The target is a DUF4440 domain-containing protein from Streptomycetaceae.

Target sequence: MSALMERLTAWAAAERSGDAAALDGLLHQEFRGVGPFGFVLDREQWLRRFADGLHYSEFAFTSDFDIREVTGTAVVIGTQVQSGSYQGRPTDGSFRVTLILTGGPQWRLLGAHLSLRTPPAAPAAAS

Starting nanobody, numbered sequentially along the chain: QVQLVESGGGLVQPGGSLRLSCAASGFTFSKRFMSWVRQAPGEGFEWVSSIYADGTTEDGDSAKGRFTTSRDDAKNTLYLQMSNLQPEDTGVYYCATAEPIAPYANTWSWGQGTQVTVSS

Modelled complex:
Amino acid sequence: MSALMERLTAWAAAERSGDAAALDGLLHQEFRGVGPFGFVLDREQWLRRFADGLHYSEFAFTSDFDIREVTGTAVVIGTQVQSGSYQGRPTDGSFRVTLILTGGPQWRLLGAHLSLRTPPAAPAAAS
Amino acid sequence: QVQLVESGGGLVQPGGSLRLSCAASGFTFSKRFMSWVRQAPGEGFEWVSSIYADGTTEDGDSAKGRFTTSRDDAKNTLYLQMSNLQPEDTGVYYCATAEPIAPYANTWSWGQGTQVTVSS
């Protein structure tokens, strides 16, 4: 498993578990995150998401990653599928995600950009 | 409060056409990503299509070439024009939209659905 793939695996595990301390070790000091509606968050705001009430019960990248690597920088495009809540409200869904990593072979996330993909399974009580 | 109300379903013969509507309220419709989803009897949910705020559409495999998704922002209404309907298209059709609940988190709101039945 390449160092880049190990980093991506560690990132996904930190997100899934809501482990802000682990995630802090994976982010570049200049990290910026962009939420699915276009809001830009700095590194501290991104790390604070779990303390603010974000909780995942499921979190996975799919196996269809598109990886481009140029001179110590990598751009990864994949699909994030999640189940969970924010302060008691459901956040289930599927997102296209772009990750930017830099400083290879020791990779740190410089950016994450989420875009909505598809709704989750509809609730059975929609009647 | 987001409200979505589907209508236009009904009984149609194979090869027929239906136009579904989704009346939206409680949010700025012209800025929202909207989706159609369906559930056939005894099946899970299947994504049908989505439309972006700029009118660009993305279709699921079952919809390609037969269904057209459109929006009328002046009427706060999402449409699904279905043609050449087959028995496999039978199901309850829902419209859905995502709303932000934090800068990094969203939730989906769903309508009640409208029944489409394709049989001879």
């Amino acid at each position: 498993m390449s160092a880049l793939m190990e980093r991506l695996t560690a990132w996904a595990a930190a997100e899934r578990s809501g482990d802000a301390a682990a995630l802090d070790g994976l982010l570049h000091q200049e990290f910026r995150g962009v939420g699915p509606f276009g809001f830009v968050l700095d590194r501290e705001q991104w790390l604070r998401r779990f303390a603010d009430g974000l909780h995942y019960s499921e979190f996975a990248f799919t196996s269809d990653f598109d990886i481009r690597e140029v001179t110590g920088t990598a751009v990864v495009i994949g699909t994030q599928v999640q189940s969970g809540s924010y302060q008691g409200r459901p956040t289930d869904g599927s997102f296209r995600v772009t990750l930017i990593l830099t400083g290879g072979p020791q990779w740190r996330l410089l950016g994450a950009h989420l875009s909505l993909r598809t709704p989750p399974a509809a609730p059975a009580a929609a009647s | 409060q987001v409200q979505l109300v589907e209508s236009g379903g009904g009984l149609v013969q194979p090869g027929g056409s239906l136009r579904l509507s989704c009346a939206a309220s409680g949010f700025t419709f012209s800025k929202r990503f909207m989706s159609w989803v369906r559930q056939a009897p005894g099946e899970g949910f299947e994504w049908v299509s989505s439309i972006y705020a700029d009118g660009t559409t993305e279709d699921g495999d079952s919809a390609k070439g037969r269904f057209t998704t459109s929006r009328d922002d002046a009427k706060n209404t999402l449409y699904l024009q279905m043609s050449n309907l087959q028995p496999e298209d039978t199901g309850v059709y829902y419209c859905a939209t995502a709303e932000p609940i934090a800068p990094y988190a969203n939730t989906w709101s769903w309508g009640q659905g409208t029944q489409v039945t394709v049989s001879s």

Nothing here comes from a binding experiment; every structure and outcome is computed.

The first trial makes E99D in the binder's CDR3, where Glu99 forms a salt bridge with target Arg89. The prediction for E99D: a far worse binder. The variant cannot be placed reliably on the target. Aspartate keeps the charge but is one methylene shorter, so reach may be the issue. The starting design remains the reference, the best design so far, on which each trial is built and judged.

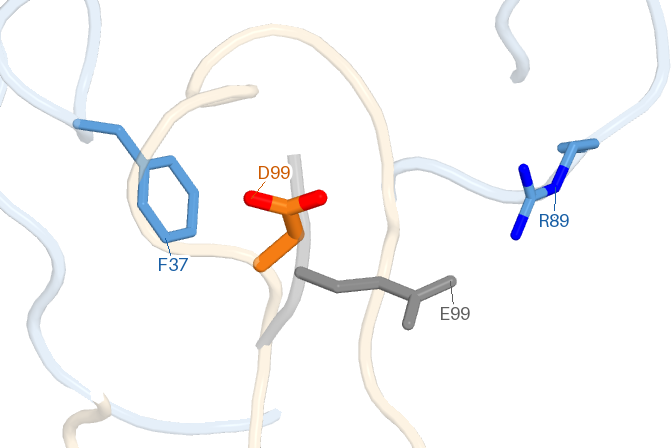
E99D overlaid on the earlier pose, with the old side chain gray, the new one orange, and target Phe37 and Arg89 blue. These views use one predicted model apiece and draw its polar contacts as dashes; only those that persist from model to model count as bonds in the text.

Y104L replaces a CDR3 tyrosine that lies against target Leu41, Arg49, Leu54 and Tyr86. With Y104L, the modelled association seems to deteriorate sharply, and no dependable binding mode emerges. Leucine is hydrophobic, but presumably cannot cover this patch as a broad, flat ring does.

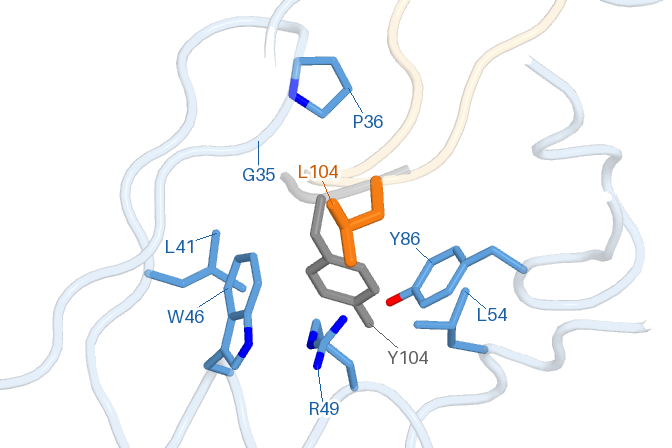
Y104L among target residues including Leu41, Arg49, Leu54 and Tyr86.

The next trial pairs E58R in CDR2 with P103R in CDR3. Glu58 has no persistent partner, while Pro103 rests on target Phe39 and Leu41. With both substitutions, the binder is predicted to hold the target more firmly, and it becomes the reference. Arg103 covers the same two residues, probably with its aliphatic stem, and Arg58 makes no lasting contact. The contacts do not explain the gain, and neither substitution can be credited alone.

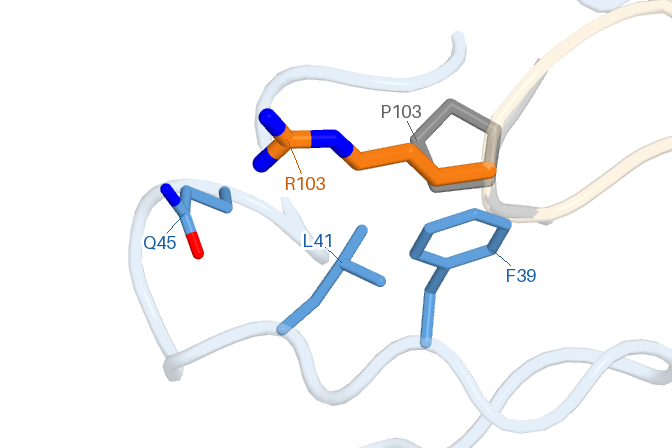
P103R beside target Phe39, Leu41 and Gln45.

I101E and N106M alter two CDR3 residues: Ile101 sits against target Tyr86 and Arg89, and Asn106 against target Phe37 and Phe95. Here the takeaway is that predicted binding deteriorates badly. The complex is too uncertain to read contacts from. A carboxylate in place of a hydrophobic packing group could be costly, though the methionine may contribute.

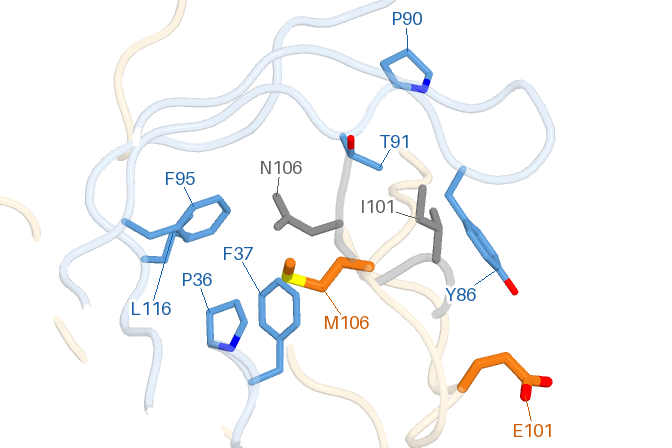
I101E and N106M with target residues including Phe37, Tyr86 and Phe95.

Y104F removes the hydroxyl from the tyrosine facing target Leu41, Arg49, Leu54 and Tyr86. Carrying it, the binder is expected to bind much like the reference, which stays as it is. Phe104 keeps all four partners, although binder Ala105 loses its packing against target Tyr86. The ring, then, seems to do the work, and the hydroxyl looks dispensable.

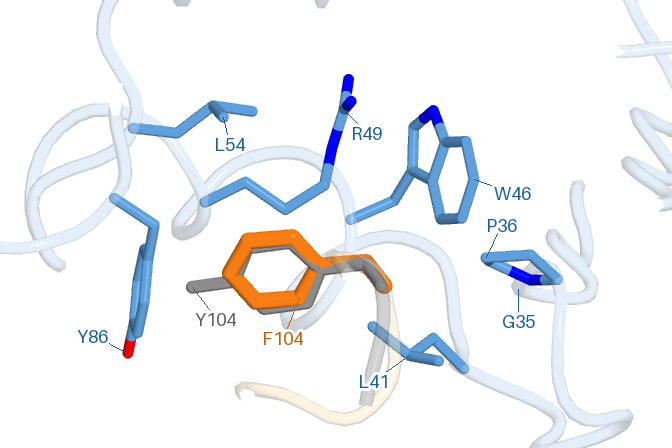
Y104F near target Leu41, Trp46, Arg49, Leu54 and Tyr86.

A96S and I101G come together. Ala96, at the base of CDR3, only grazes target Pro119, while Ile101 contacts target Tyr86 and Arg89. Once both are in the sequence, computed affinity is much lower, with no trustworthy docking. Glycine removes the side chain and loosens the backbone, a plausible cause, but its effect is not separated from the serine's.

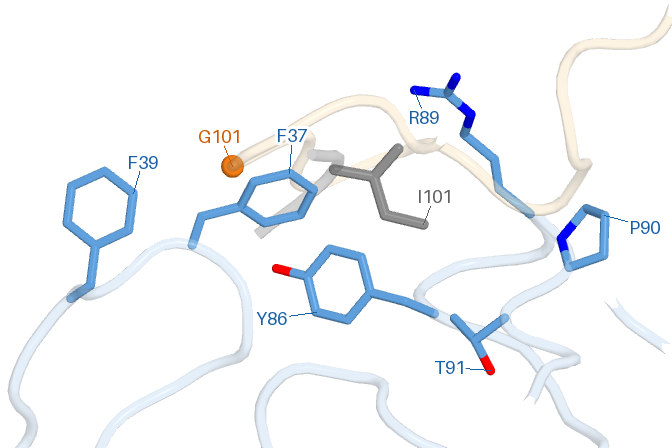
I101G superposed on the earlier pose, near target Tyr86, Arg89 and Pro90.

Y52I changes a CDR2 tyrosine that brushes target Leu116, and Y104K changes the ring lying on target Leu41, Arg49, Leu54 and Tyr86. The prediction for this pair: a far worse binder. Its position on the target is unresolved. Lysine would give up the ring and bring positive charge near target Arg49, which could suffice, although Y52I is not tested alone.

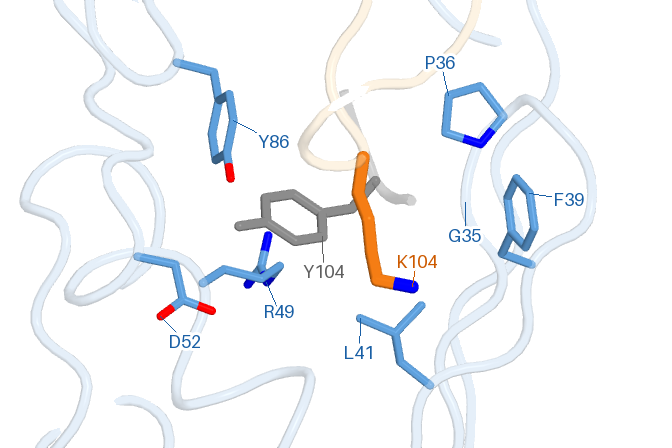
Y104K laid onto the earlier pose, with target Leu41, Arg49, Asp52 and Tyr86.

E99L and R103L exchange two charged residues for leucines. In the current reference, Glu99 only skims target Phe37 and Arg89, and Arg103 lies over target Phe39 and Leu41. With these substitutions, the modelled binder holds the target far less firmly and finds no convincing orientation. Added hydrophobicity is apparently not enough here, and either change could be responsible.

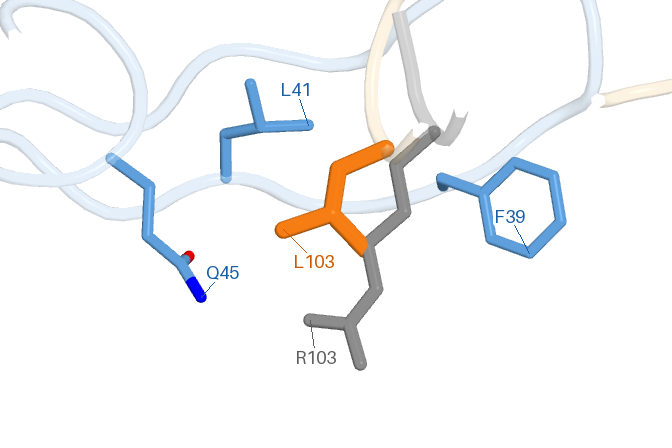
R103L next to target Phe39, Leu41 and Gln45.

Y52R is combined with Y104F, changing the tyrosine that lightly touches target Leu116 and the one against target Leu41, Arg49, Leu54 and Tyr86. The takeaway is that predicted binding improves, and both enter the reference. Phe104 retains its four partners, binder Ala105 again loses its packing on target Tyr86, and Arg52 has no stable contact. Since Y104F alone is neutral in the same background, Y52R probably supplies the gain, though the contacts do not show how.

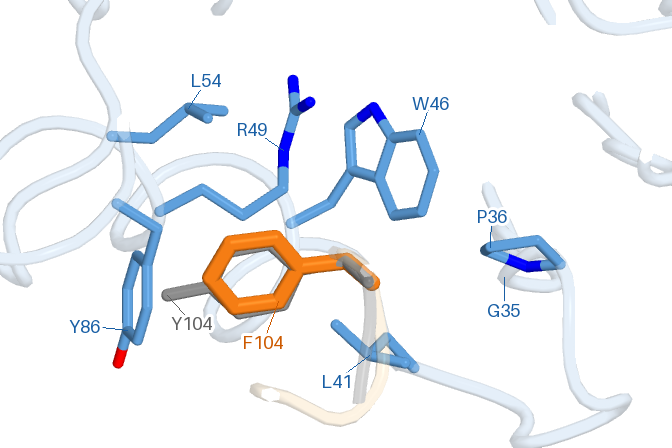
Y104F surrounded by target Leu41, Arg49, Leu54 and Tyr86.

N106P puts proline where asparagine meets target Phe37 and Phe95. Carrying N106P, the binder is predicted to bind about as well as the reference, so it is not kept. Pro106 touches both phenylalanines, adds target Leu116 and makes a backbone hydrogen bond to target Thr91. Perhaps the constraint on the loop offsets these extra contacts.

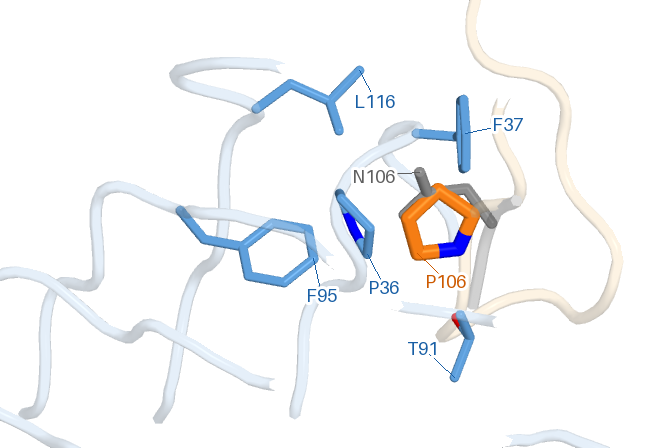
N106P with target Pro36, Phe37, Thr91, Phe95 and Leu116.

A96G trims the alanine at the base of CDR3, which by now has no consistent contact with the target. Once A96G is in the sequence, expected affinity is higher, and this design becomes the reference. Gly96 has no lasting partner either, but binder Arg52 gains a hydrogen bond to the backbone of target Leu116, while binder Trp108 loses its packing on target Thr118. The effect looks indirect, possibly a slight resettling of the loop.

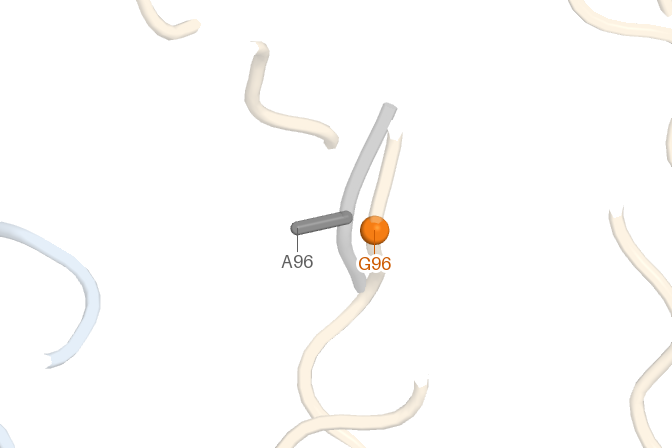
A96G, with no target residue near enough to be drawn.

F104L and A105K change neighbours in CDR3. Phe104 lies against target Leu41, Arg49, Leu54 and Tyr86, and Ala105 makes glancing contact with target Pro36, Tyr86 and Thr91. The computed result: a far worse binder, without a well-defined complex. This echoes Y104L, so losing the ring may be enough, and the lysine's share is unknown.

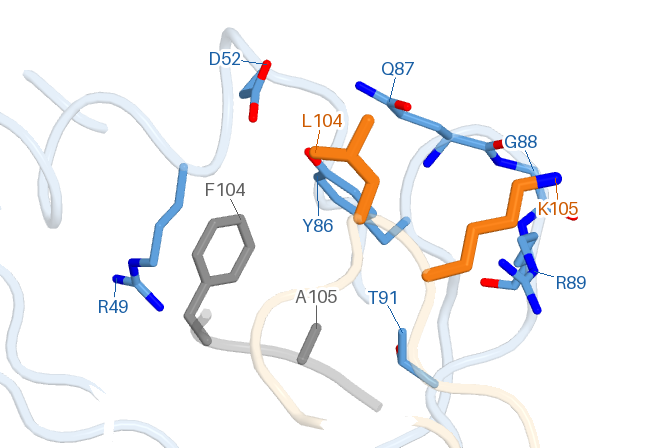
F104L and A105K overlaid on the earlier pose, near target Arg49, Tyr86, Arg89 and Thr91.

R103V replaces the arginine covering target Phe39 and Leu41. With R103V, the predicted association seems to deteriorate severely, and the binder's placement becomes unreliable. Proline is tolerated here, so lost charge or length is unlikely to be the whole story; a beta-branched residue may suit this turn of the loop poorly.

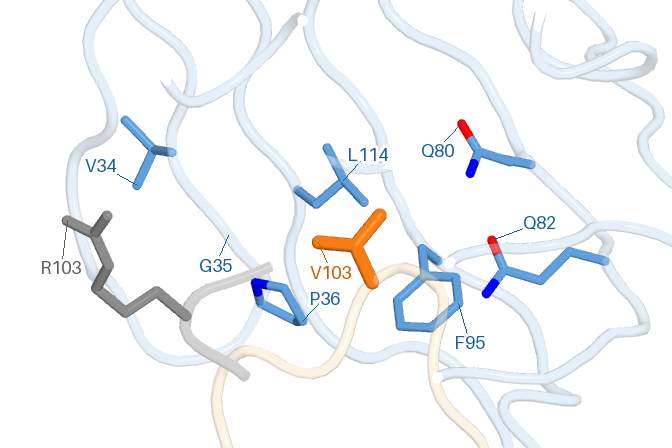
R103V superposed on the earlier pose, with target residues including Pro36, Gln82 and Phe95.

I101Y puts an aromatic ring where isoleucine meets target Tyr86 and Arg89. With I101Y, the binder is modelled as holding the target much less firmly. There is no credible arrangement to inspect, but tyrosine may be too bulky. Together with the glutamate and glycine variants, this suggests a site fitted to a medium-sized aliphatic side chain.

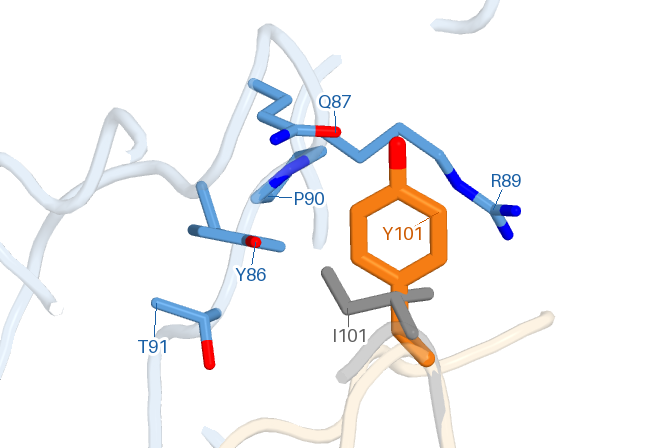
I101Y beside target Tyr86, Gln87, Arg89, Pro90 and Thr91.

F104W and N106F enlarge two residues, the first facing target Leu41, Arg49, Leu54 and Tyr86, the second target Phe37 and Phe95. The takeaway this time is that computed binding deteriorates. Trp104 keeps the same partners, and binder Ala105 regains target Tyr86. Phe106 keeps both phenylalanines and adds target Thr91 and Asp92, with a backbone hydrogen bond to Thr91. The contacts do not account for the loss; the extra bulk at either position may strain the loop.

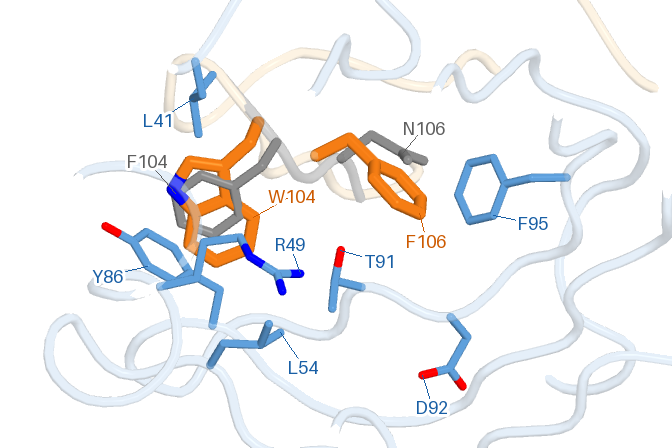
F104W and N106F with target Leu41, Arg49, Leu54, Tyr86, Thr91, Asp92 and Phe95.

R103D reverses the charge over target Phe39 and Leu41, while N106I changes the residue against target Phe37 and Phe95. Carrying both, the binder is predicted to bind worse than the reference. Both positions keep their partners, and Ile106 adds target Pro36 and a backbone hydrogen bond to target Thr91. Binder Val37 and Trp108 pick up target Pro119 and Leu116 respectively, but binder Arg52 loses its hydrogen bond. That loss or the charge reversal may matter, though the two substitutions cannot be disentangled.

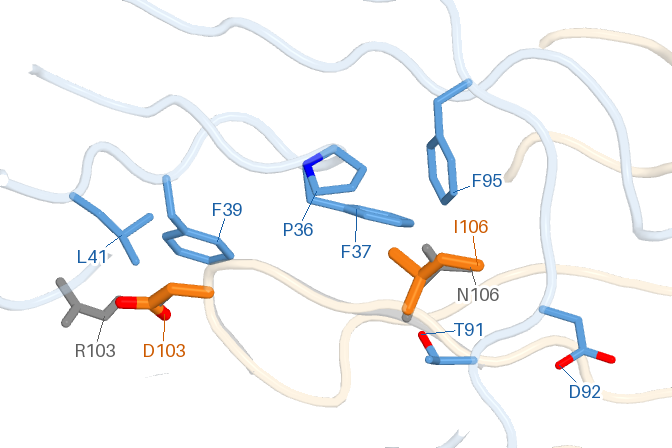
R103D and N106I near target Pro36, Phe37, Phe39, Leu41, Thr91 and Phe95.

The best design overall carries Y52R, E58R, A96G, P103R and Y104F, and is predicted to bind far better than the start, with a confidently modelled interface.

Final sequence: QVQLVESGGGLVQPGGSLRLSCAASGFTFSKRFMSWVRQAPGEGFEWVSSIRADGTTRDGDSAKGRFTTSRDDAKNTLYLQMSNLQPEDTGVYYCGTAEPIARFANTWSWGQGTQVTVSS

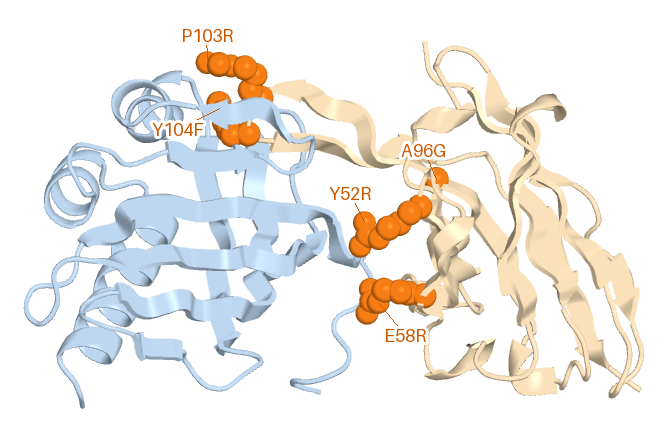
The whole final complex, with the target pale blue, the binder pale orange, and side chains that differ from the start as orange spheres.

For this target, the predictions favor a CDR3 that fits closely over a largely aromatic and hydrophobic surface. Binder position 104 wants phenylalanine or tyrosine against target Leu41, Arg49, Leu54 and Tyr86, and position 101 wants isoleucine against target Tyr86 and Arg89. Arginine serves at 103 over target Phe39 and Leu41, and asparagine or proline at 106 against target Phe37 and Phe95. Glutamate is best retained at 99, although its salt bridge does not persist, and glycine is favored over alanine at 96.

Around this loop, the binder's Trp47, Trp108 and Trp110 gather on target Pro119, and its Thr107 hydrogen bonds to the backbone of target Pro90, though none of these is varied. Binder Arg52 and Arg58 end up hydrogen bonded to the backbones of target Leu116 and Arg117, the latter despite the nearby like charge. The predictions disfavor losing the ring at 104, shortening Glu99, and placing valine at 103 or tyrosine at 101. Nor do they reward contacts for their own sake: the variants that touch more of the target from position 106 are predicted to bind no better.